How does an antibody grip a patch where greasy helical side chains lie among lysine and arginine, beside a loop with exposed backbone? That is the problem posed by this SCP domain-containing protein from an unclassified Nocardioides. Structures and binding effects here are all computed predictions, not measurements.

Target sequence: MFNNVLESAAVLLTNTKRALAGCRPLRINTDLRQAARNHSRRMAQAGVMSHQLPGEMRLGRRITASGYTGWTRVAENIAAGFNTAPRVMSAWWASYSHHRNIADCSLREIGIGVVWTGRRMYWTQDFGRR

Starting antibody Fv: VH: QVQLVQSGAEVKKPGASVKVSCKASGYTFTGLTIHWVRQAPGQRLEWMGWINADDGYTKYSQKFQGRVTITRDTSASTAYMELSSLRSEDTAVYYCAGYKYDPKRGEIKEYWGQGTLVTVSS VL: DIQMTQSPSTLSASVGDRVTITCRASQSGFNIPAWYQQKPGKAPKLLIYDTSKLQSGVPSRFSGSGSGTEFTLTISSLQPDDFATYYCQQILGFLVTFGQGTKVEIK

Modelled complex:
């Protein structure tokens, strides 16, 4: 099940961390959100955290297939097992590979998708620049 | 080492405008985020807004929205803060503060200008 | 609009004392507090950012903590150089707000 409240809170927190990094805020893009939601659903169904699940397109093609076209840069962070936006943001921020995506000042747009399975929460944070 | 040098003190009448400059010495101007902060005598620090030196993006405090304009000139390595419709309450020291974030190390390098006294009196 | 309230407004302490300054935000949320030190006639100096991360060159006797709407700056053993005014600052959604300040004076 998707959760608009958690997704919106995570966007706010992403932009708050970007302010710390000196980057402009990201705009919510509904195509990126759909791509992120689809990926979180697939991770939840598989019970596996991966940027590319079996039978899934790689990140750039997934994002294009969701309608986010003409992009020059995309990036993705994923997580599982965090029940709140502050907790997942803290985990991403503490990890350099995830932190680097959040603090990339070249990015312009964001979409976040969150799925709760009844036991575990899956998060996808997709970024873009057109 | 980056240093921020601000323009000199100014005396203005109510209703006028003031434009304070903040010149970065050295080659790192375009990597900075520059904030403007003021402090009236004996009062707290007040954040006015910021500008990204690379792309010119600005964000302003709600209190100053409509009266403040922050700009930069990359060829002169200089940021500007202009405050219009001055009142006696705008008498303060105005600081520019630049910082550069290093995401690899998670560190901030921060630099402050010396401050510019703006006095608004009849 | 987020308002920041510091307590106490003034604090008298001796060298060696443990000093705690509290900052309360008017809104619960995902605040990123920072702490600044300012001496008379000088620009502020960043001590702590992102709640608890110590700025390079700041002594380890300074620490920050907190969550939700309450955040603290602690000086574990006050030194002569630490008599100053301290400001909390927070960022939420690119808006920046300072507290009113806490003056730490020699007892």
């Amino acid at each position: 099940m998707f959760n608009n409240v958690l997704e919106s809170a995570a966007v706010l927190l992403t932009n708050t961390k970007r302010a710390l990094a000196g980057c402009r805020p990201l705009r919510i893009n509904t195509d990126l959100r759909q791509a992120a939601r689809n990926h979180s659903r697939r991770m939840a169904q598989a019970g596996v955290m991966s940027h590319q699940l079996p039978g899934e397109m790689r990140l750039g093609r997934r994002i294009t297939a969701s309608g986010y076209t003409g992009w020059t840069r995309v990036a993705e962070n994923i997580a599982a097992g965090f029940n709140t936006a502050p907790r997942v943001m803290s985990a991403w921020w503490a990890s350099y590979s995830h932190h680097r995506n959040i603090a990339d000042c070249s990015l312009r747009e964001i979409g976040i998708g969150v799925v709760w399975t009844g036991r575990r929460m899956y998060w996808t944070q997709d970024f873009g620049r057109r | 080492q980056v240093q921020l040098v601000q323009s000199g003190a100014e005396v203005k009448k109510p209703g006028a405008s003031v434009k304070v400059s903040c010149k970065a010495s050295g080659y790192t101007f375009t990597g900075l985020t520059i904030h403007w902060v003021r402090q009236a005598p004996g009062q707290r620090l007040e954040w006015m807004g910021w500008i990204n030196a690379d792309d010119g993006y600005t964000k302003y405090s709600q209190k100053f929205q409509g009266r403040v304009t922050i700009t930069r000139d990359t060829s002169a390595s200089t940021a500007y803060m202009e405050l219009s419709s001055l009142r006696s309450e705008d008498t303060a020291v105005y600081y520019c503060a630049g910082y550069k974030y290093d995401p690899k190390r998670g560190e901030i390098k921060e630099y402050w200008g010396q401050g510019t006294l703006v006095t608004v009196s009849s | 609009d987020i308002q920041m309230t510091q307590s106490p407004s003034t604090l008298s302490a001796s060298v060696g004392d443990r000093v705690t300054i509290t900052c309360r935000a008017s809104q619960s949320g995902f605040n990123i507090p920072a702490w600044y030190q300012q001496k008379p006639g000088k620009a502020p100096k960043l001590l702590i950012y992102d709640t608890s991360k110590l700025q390079s060159g700041v002594p380890s006797r300074f620490s920050g903590s907190g969550s939700g709407t309450e955040f603290t700056l602690t000086i574990s053993s006050l030194q002569p150089d630490d008599f100053a005014t301290y400001y909390c600052q927070q960022i939420l959604g690119f808006l920046v707000t300072f507290g009113q300040g806490t003056k730490v004076e020699i007892k």

Numbering runs sequentially along each chain. Antibody residues carry VH or VL, and all others belong to the target. Each mutant is compared with the parent, the best design so far.

## VL Asp50Leu

VL Asp50 forms a salt bridge with target Lys17, hydrogen-bonds to Trp93 and rests against Leu20. What happens with leucine there?

The replacement is predicted to be neutral, and the parent stays. Leucine keeps only the Leu20 contact, and two neighbors loosen their hold. Perhaps burying a hydrophobic side chain offsets the lost polar bonds.

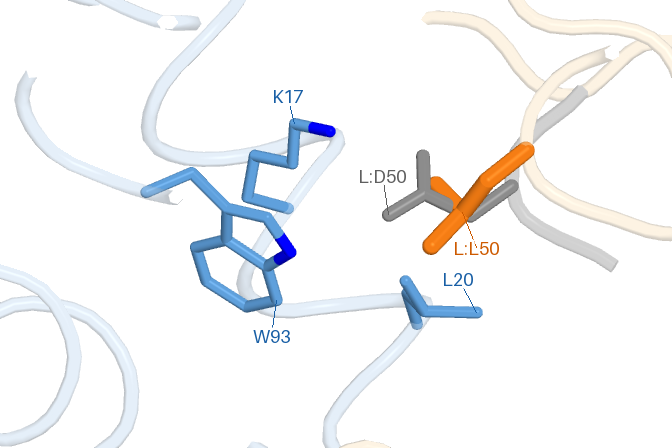
VL Asp50Leu beside target Lys17, Leu20 and Trp93, with the old side chain gray, the new one orange and target residues blue. Here and below, any dashes link polar atoms that lie close in one sampled model; the description keeps to bonds found in a majority of the models.

## VH Pro103Val

VH Pro103 only grazes target Tyr96, His99 and Ala103. How does valine compare?

Predicted affinity rises, and this mutant becomes the parent. Valine packs against Arg100 and Ala103, probably because its branched side chain reaches surface that the proline ring cannot.

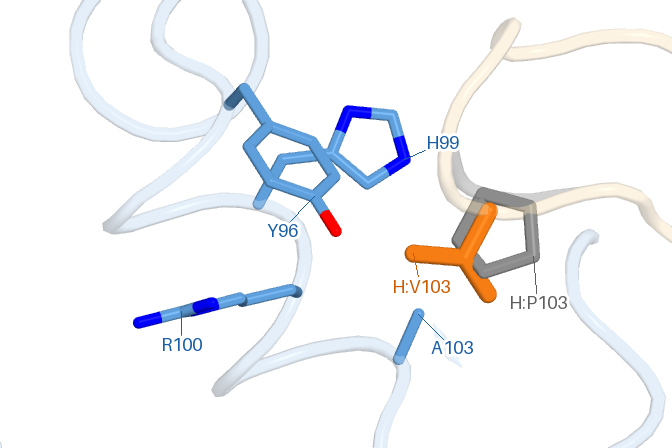
VH Pro103Val with target Tyr96, His99, Arg100 and Ala103.

## VH Asp55Lys + VL Ile91Asn + VL Gly93Leu

VH Asp55 pairs with target Arg24, VL Ile91 brushes Thr16, Ala19 and Leu20, and the VL Gly93 backbone hydrogen-bonds to Thr16. What comes of replacing all three?

The mutant ranks worse and is dropped. The pose shifts: lysine finds no steady partner, asparagine makes little contact, and leucine meets Leu12 but loses the backbone bond. A positive charge near Arg24 is a plausible culprit, though no replacement is tested alone.

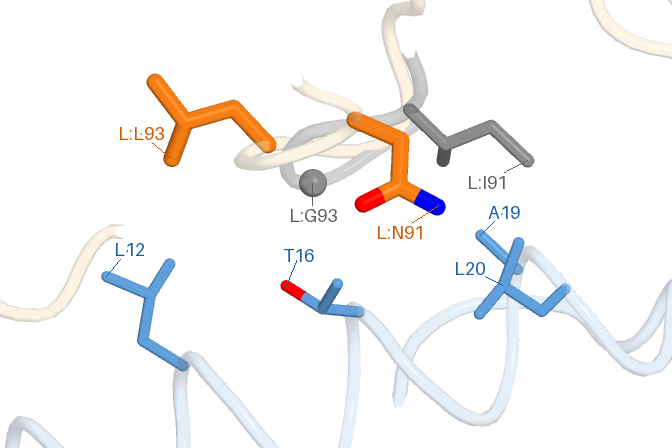
VL Gly93Leu and VL Ile91Asn with target Leu12, Thr16, Ala19 and Leu20.

## VL Phe94Ser

VL Phe94 lies against target Asn15, Arg18, Ala19, Arg24 and Pro25. What does a small, polar serine do in its place?

It is predicted to strengthen binding greatly, and is carried forward. Serine touches only Pro25, but VH Asp55 gains a salt bridge with Arg108, VL Phe30 meets Pro86, and VL Ile91 settles on Thr16. The ring may have been propping the partners apart.

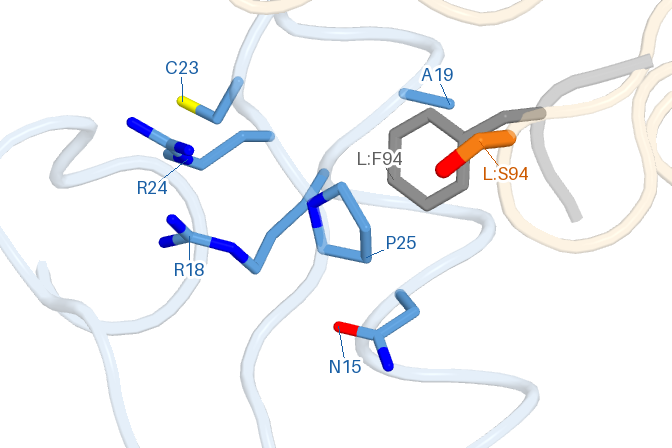
VL Phe94Ser with target Asn15, Arg18, Ala19, Cys23, Arg24 and Pro25.

## VH Tyr57Phe

VH Tyr57 rests on target Arg24 and Pro25. Does its hydroxyl matter?

Predicted affinity holds level, so tyrosine remains. Phenylalanine makes the same contacts, suggesting that the ring does the work.

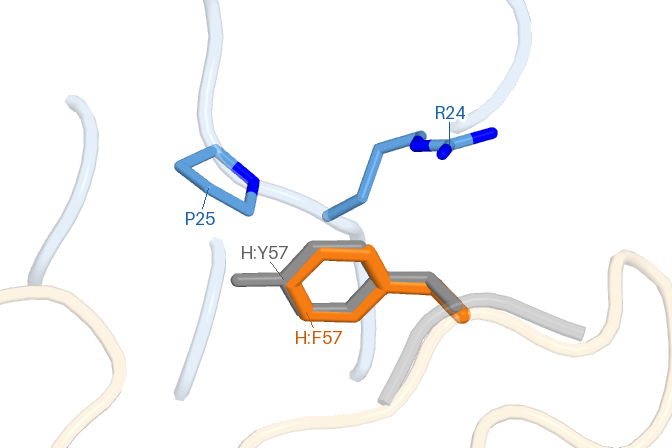
VH Tyr57Phe with target Arg24 and Pro25.

## VH Lys104Arg + VL Asn31Ser + VL Val96Phe

VH Lys104 leans on target Tyr96, while VL Asn31 and VL Val96 have no steady target contact. How does this trio fare?

It comes out ahead in the prediction, and all three replacements enter the parent. Arginine stays on Tyr96, serine remains unengaged, and phenylalanine reaches Ala19, although VL Ile32 slips off Lys17. The added nonpolar contact could explain the gain, but the credit cannot be divided.

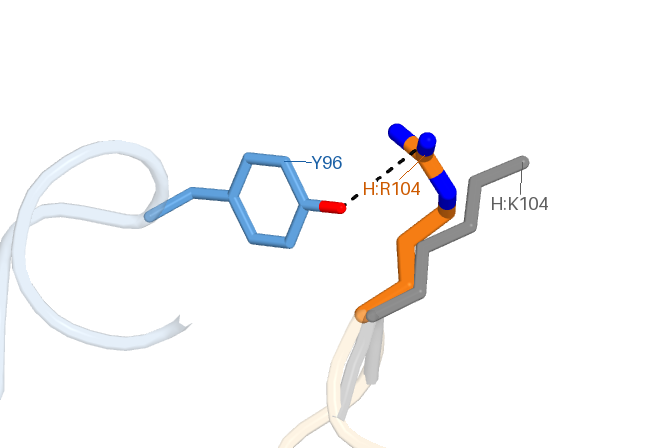
VH Lys104Arg with target Tyr96.

## VH Arg104Tyr

VH Arg104 now lies along target Tyr96. What if an aromatic ring takes over?

The two rank about equally, and arginine stays. Tyrosine also packs on Tyr96, so reach seems to count for more than charge here.

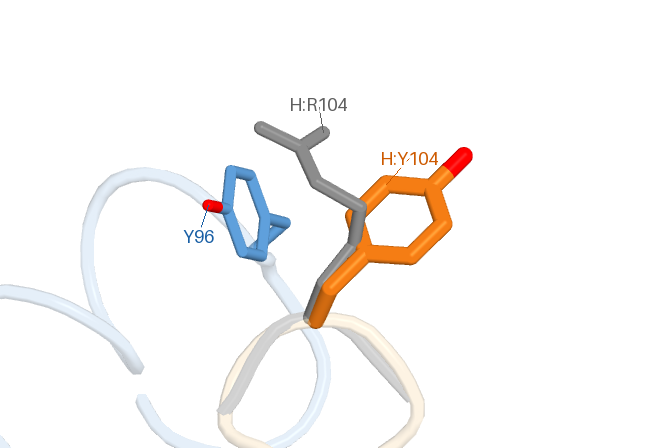
VH Arg104Tyr with target Tyr96.

## VH Ile108Arg

VH Ile108 hardly touches target Leu20. Does a long, charged side chain change anything?

The prediction scarcely moves, and the parent is kept. Arginine likewise just grazes Leu20. VH Thr33 and VH Tyr99 gain hydrogen bonds to the target backbone, and the contacts do not explain why these bring no benefit.

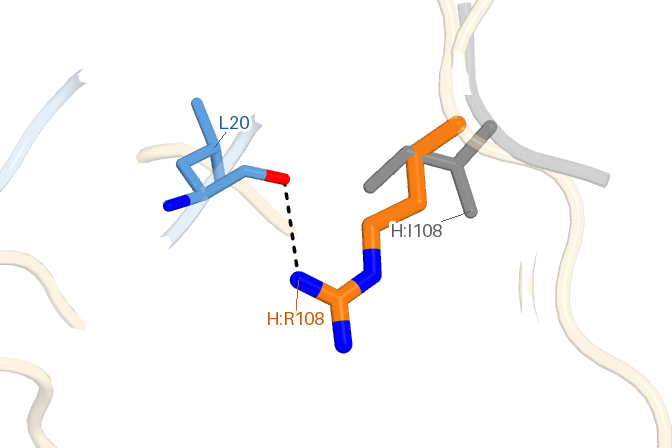
VH Ile108Arg with target Leu20.

## VH Tyr57Gln + VH Tyr101Trp + VH Arg104Val

VH Tyr57 covers target Arg24 and Pro25, and VH Arg104 contacts Tyr96. VH Tyr101 packs on Ala21 and Trp93 and hydrogen-bonds to His99. How does the interface take these replacements?

Predicted affinity falls sharply, and the mutant is discarded. Glutamine hydrogen-bonds to Arg24 but leaves Pro25, tryptophan adds Leu20 but loses the His99 bond, and valine scarcely reaches Tyr96. VH Trp50 and VH Val103 also lose packing. The damage may be cumulative.

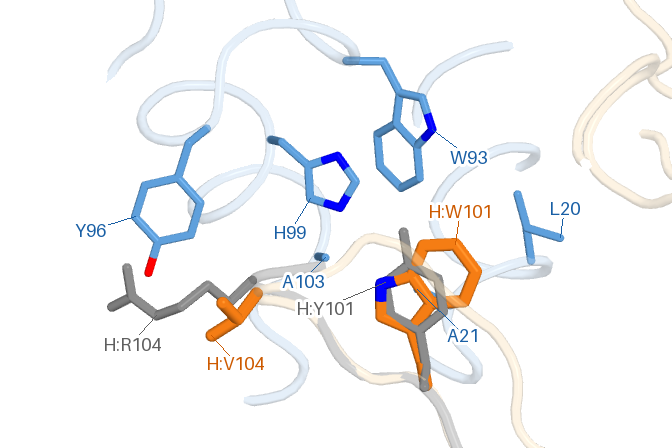
VH Tyr101Trp and VH Arg104Val with target Leu20, Ala21, Trp93, Tyr96, His99 and Ala103.

## VH Asn52Asp + VH Asp55Trp + VL Phe30Glu

VH Asn52 hydrogen-bonds to the target Gly22 backbone, VH Asp55 bridges Arg24 and Arg108, and VL Phe30 covers Ala9, Leu12, Leu13 and Pro86. What follows when charges and rings are redistributed?

The mutant comes out far behind in the prediction and is set aside. The antibody adopts a different pose, with aspartate at Lys17 and Ser90, tryptophan on the surface around Leu13 and Pro86, and glutamate by Met49. Removing both the salt bridges and a hydrophobic anchor probably undermines the original fit.

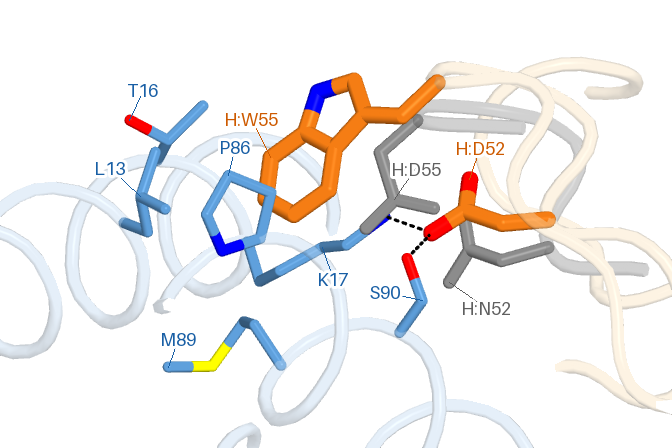
VH Asp55Trp and VH Asn52Asp with target Leu13, Thr16, Lys17, Pro86, Met89 and Ser90, the old binder laid onto the new pose.

## VL Leu92Ser

VL Leu92 sits against target Leu12. How does serine do here?

It is predicted to be neutral, and leucine is retained. Serine only skims Leu12 and Thr16, so this packing appears to contribute little.

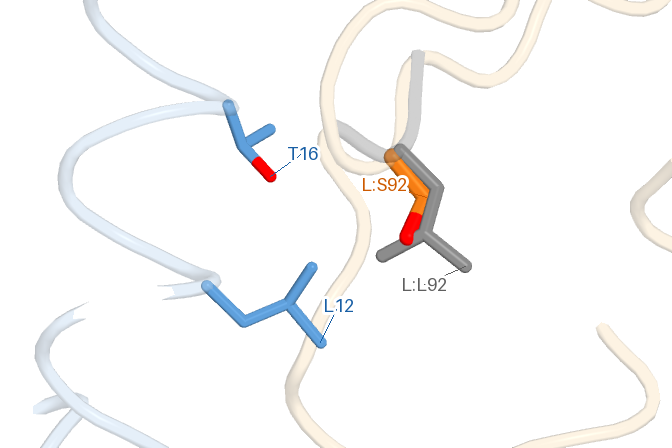
VL Leu92Ser with target Leu12 and Thr16.

## VH Tyr57Phe on the newer parent

VH Tyr57 still contacts target Arg24 and Pro25. Does phenylalanine behave differently now that other positions have changed?

Again the ranking is about even, and the parent stands. Both contacts persist, supporting the idea that the hydroxyl is dispensable.

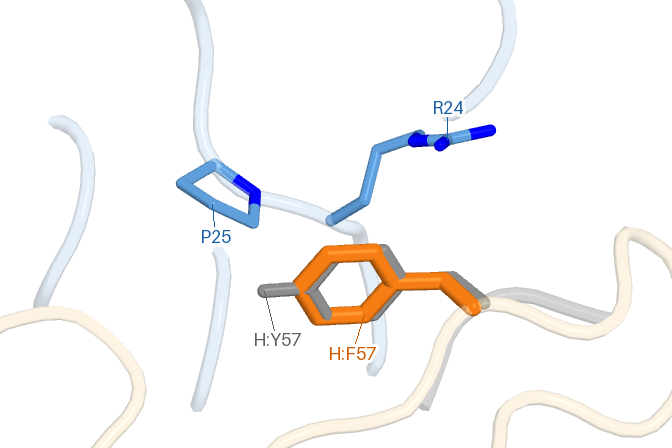
VH Tyr57Phe in the newer parent, with target Arg24 and Pro25.

## VH Asn52Thr

VH Asn52 hydrogen-bonds to the backbone of target Gly22. What is the effect of the shorter threonine?

Predicted binding is essentially unchanged, so asparagine stays. Threonine loses the bond and merely brushes Gly22 and Arg24. New packing of VH Trp50 on Ala19 and VL Tyr49 on Leu20 may compensate.

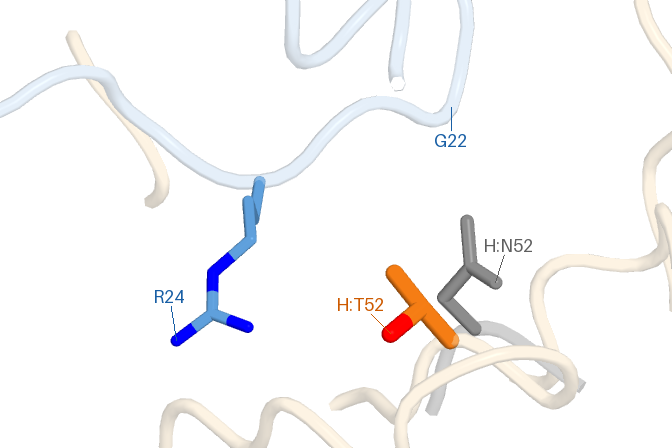
VH Asn52Thr with target Gly22 and Arg24.

## VH Ile108Gly + VL Ile91Ala + VL Gly93Ala

VH Ile108 grazes target Leu20, VL Ile91 packs on Thr16 and Leu20, and VL Gly93 bonds to Thr16 through its backbone. How do very small side chains serve at all three?

Together they are predicted to be deleterious and are not kept. VL Ala93 preserves the backbone bond, but VL Ala91 barely reaches the helix and VH Gly108 loses contact. Other contacts are both gained and lost. Thinner packing around Leu20 is a possible cause, though it is not isolated.

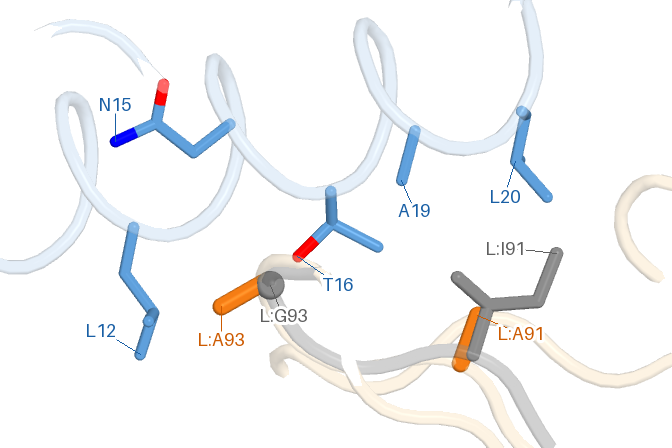
VL Gly93Ala and VL Ile91Ala with target Leu12, Asn15, Thr16, Ala19 and Leu20.

## What the target asks for

The best design carries VH Pro103Val + VH Lys104Arg + VL Asn31Ser + VL Phe94Ser + VL Val96Phe. It ranks far better than the start, and its interface is predicted with confidence.

Final antibody Fv: VH: QVQLVQSGAEVKKPGASVKVSCKASGYTFTGLTIHWVRQAPGQRLEWMGWINADDGYTKYSQKFQGRVTITRDTSASTAYMELSSLRSEDTAVYYCAGYKYDVRRGEIKEYWGQGTLVTVSS VL: DIQMTQSPSTLSASVGDRVTITCRASQSGFSIPAWYQQKPGKAPKLLIYDTSKLQSGVPSRFSGSGSGTEFTLTISSLQPDDFATYYCQQILGSLFTFGQGTKVEIK

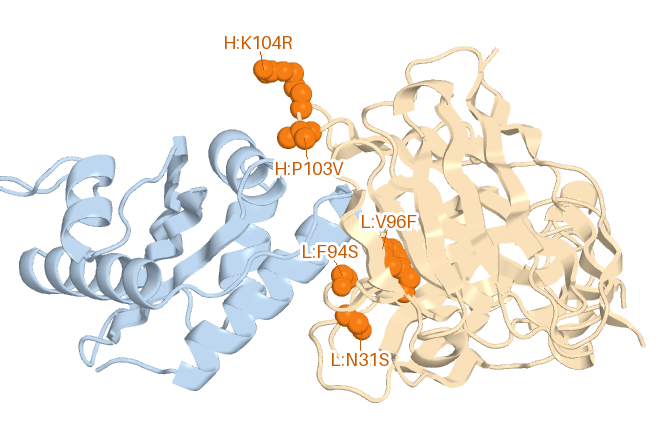
The final complex, with the target pale blue, the binder pale orange and side chains that differ from the start as orange spheres.

The predictions favor a small residue at VL 94 beside target Pro25, and valine at VH 103 against Arg100 and Ala103. Nonpolar side chains at VL 30, 91 and 96 cover the helix running from Ala9 to Leu20. VH 55 appears to want an acid facing Arg24 and Arg108, VH 57 a ring over Pro25, and VH 104 enough length to reach Tyr96. VH Tyr101 supplies both packing on Trp93 and a hydrogen bond to His99. Support for most of these choices comes from combined replacements, so it is less certain than for VL 94 and VH 103.

VL 50, VL 92, VH 52 and VH 108 each tolerate the single replacement tried. The predictions argue against a bulky ring at VL 94 and, more tentatively, against removing the VH 55 acid, charging VL 30 or stripping the packing around target Leu20.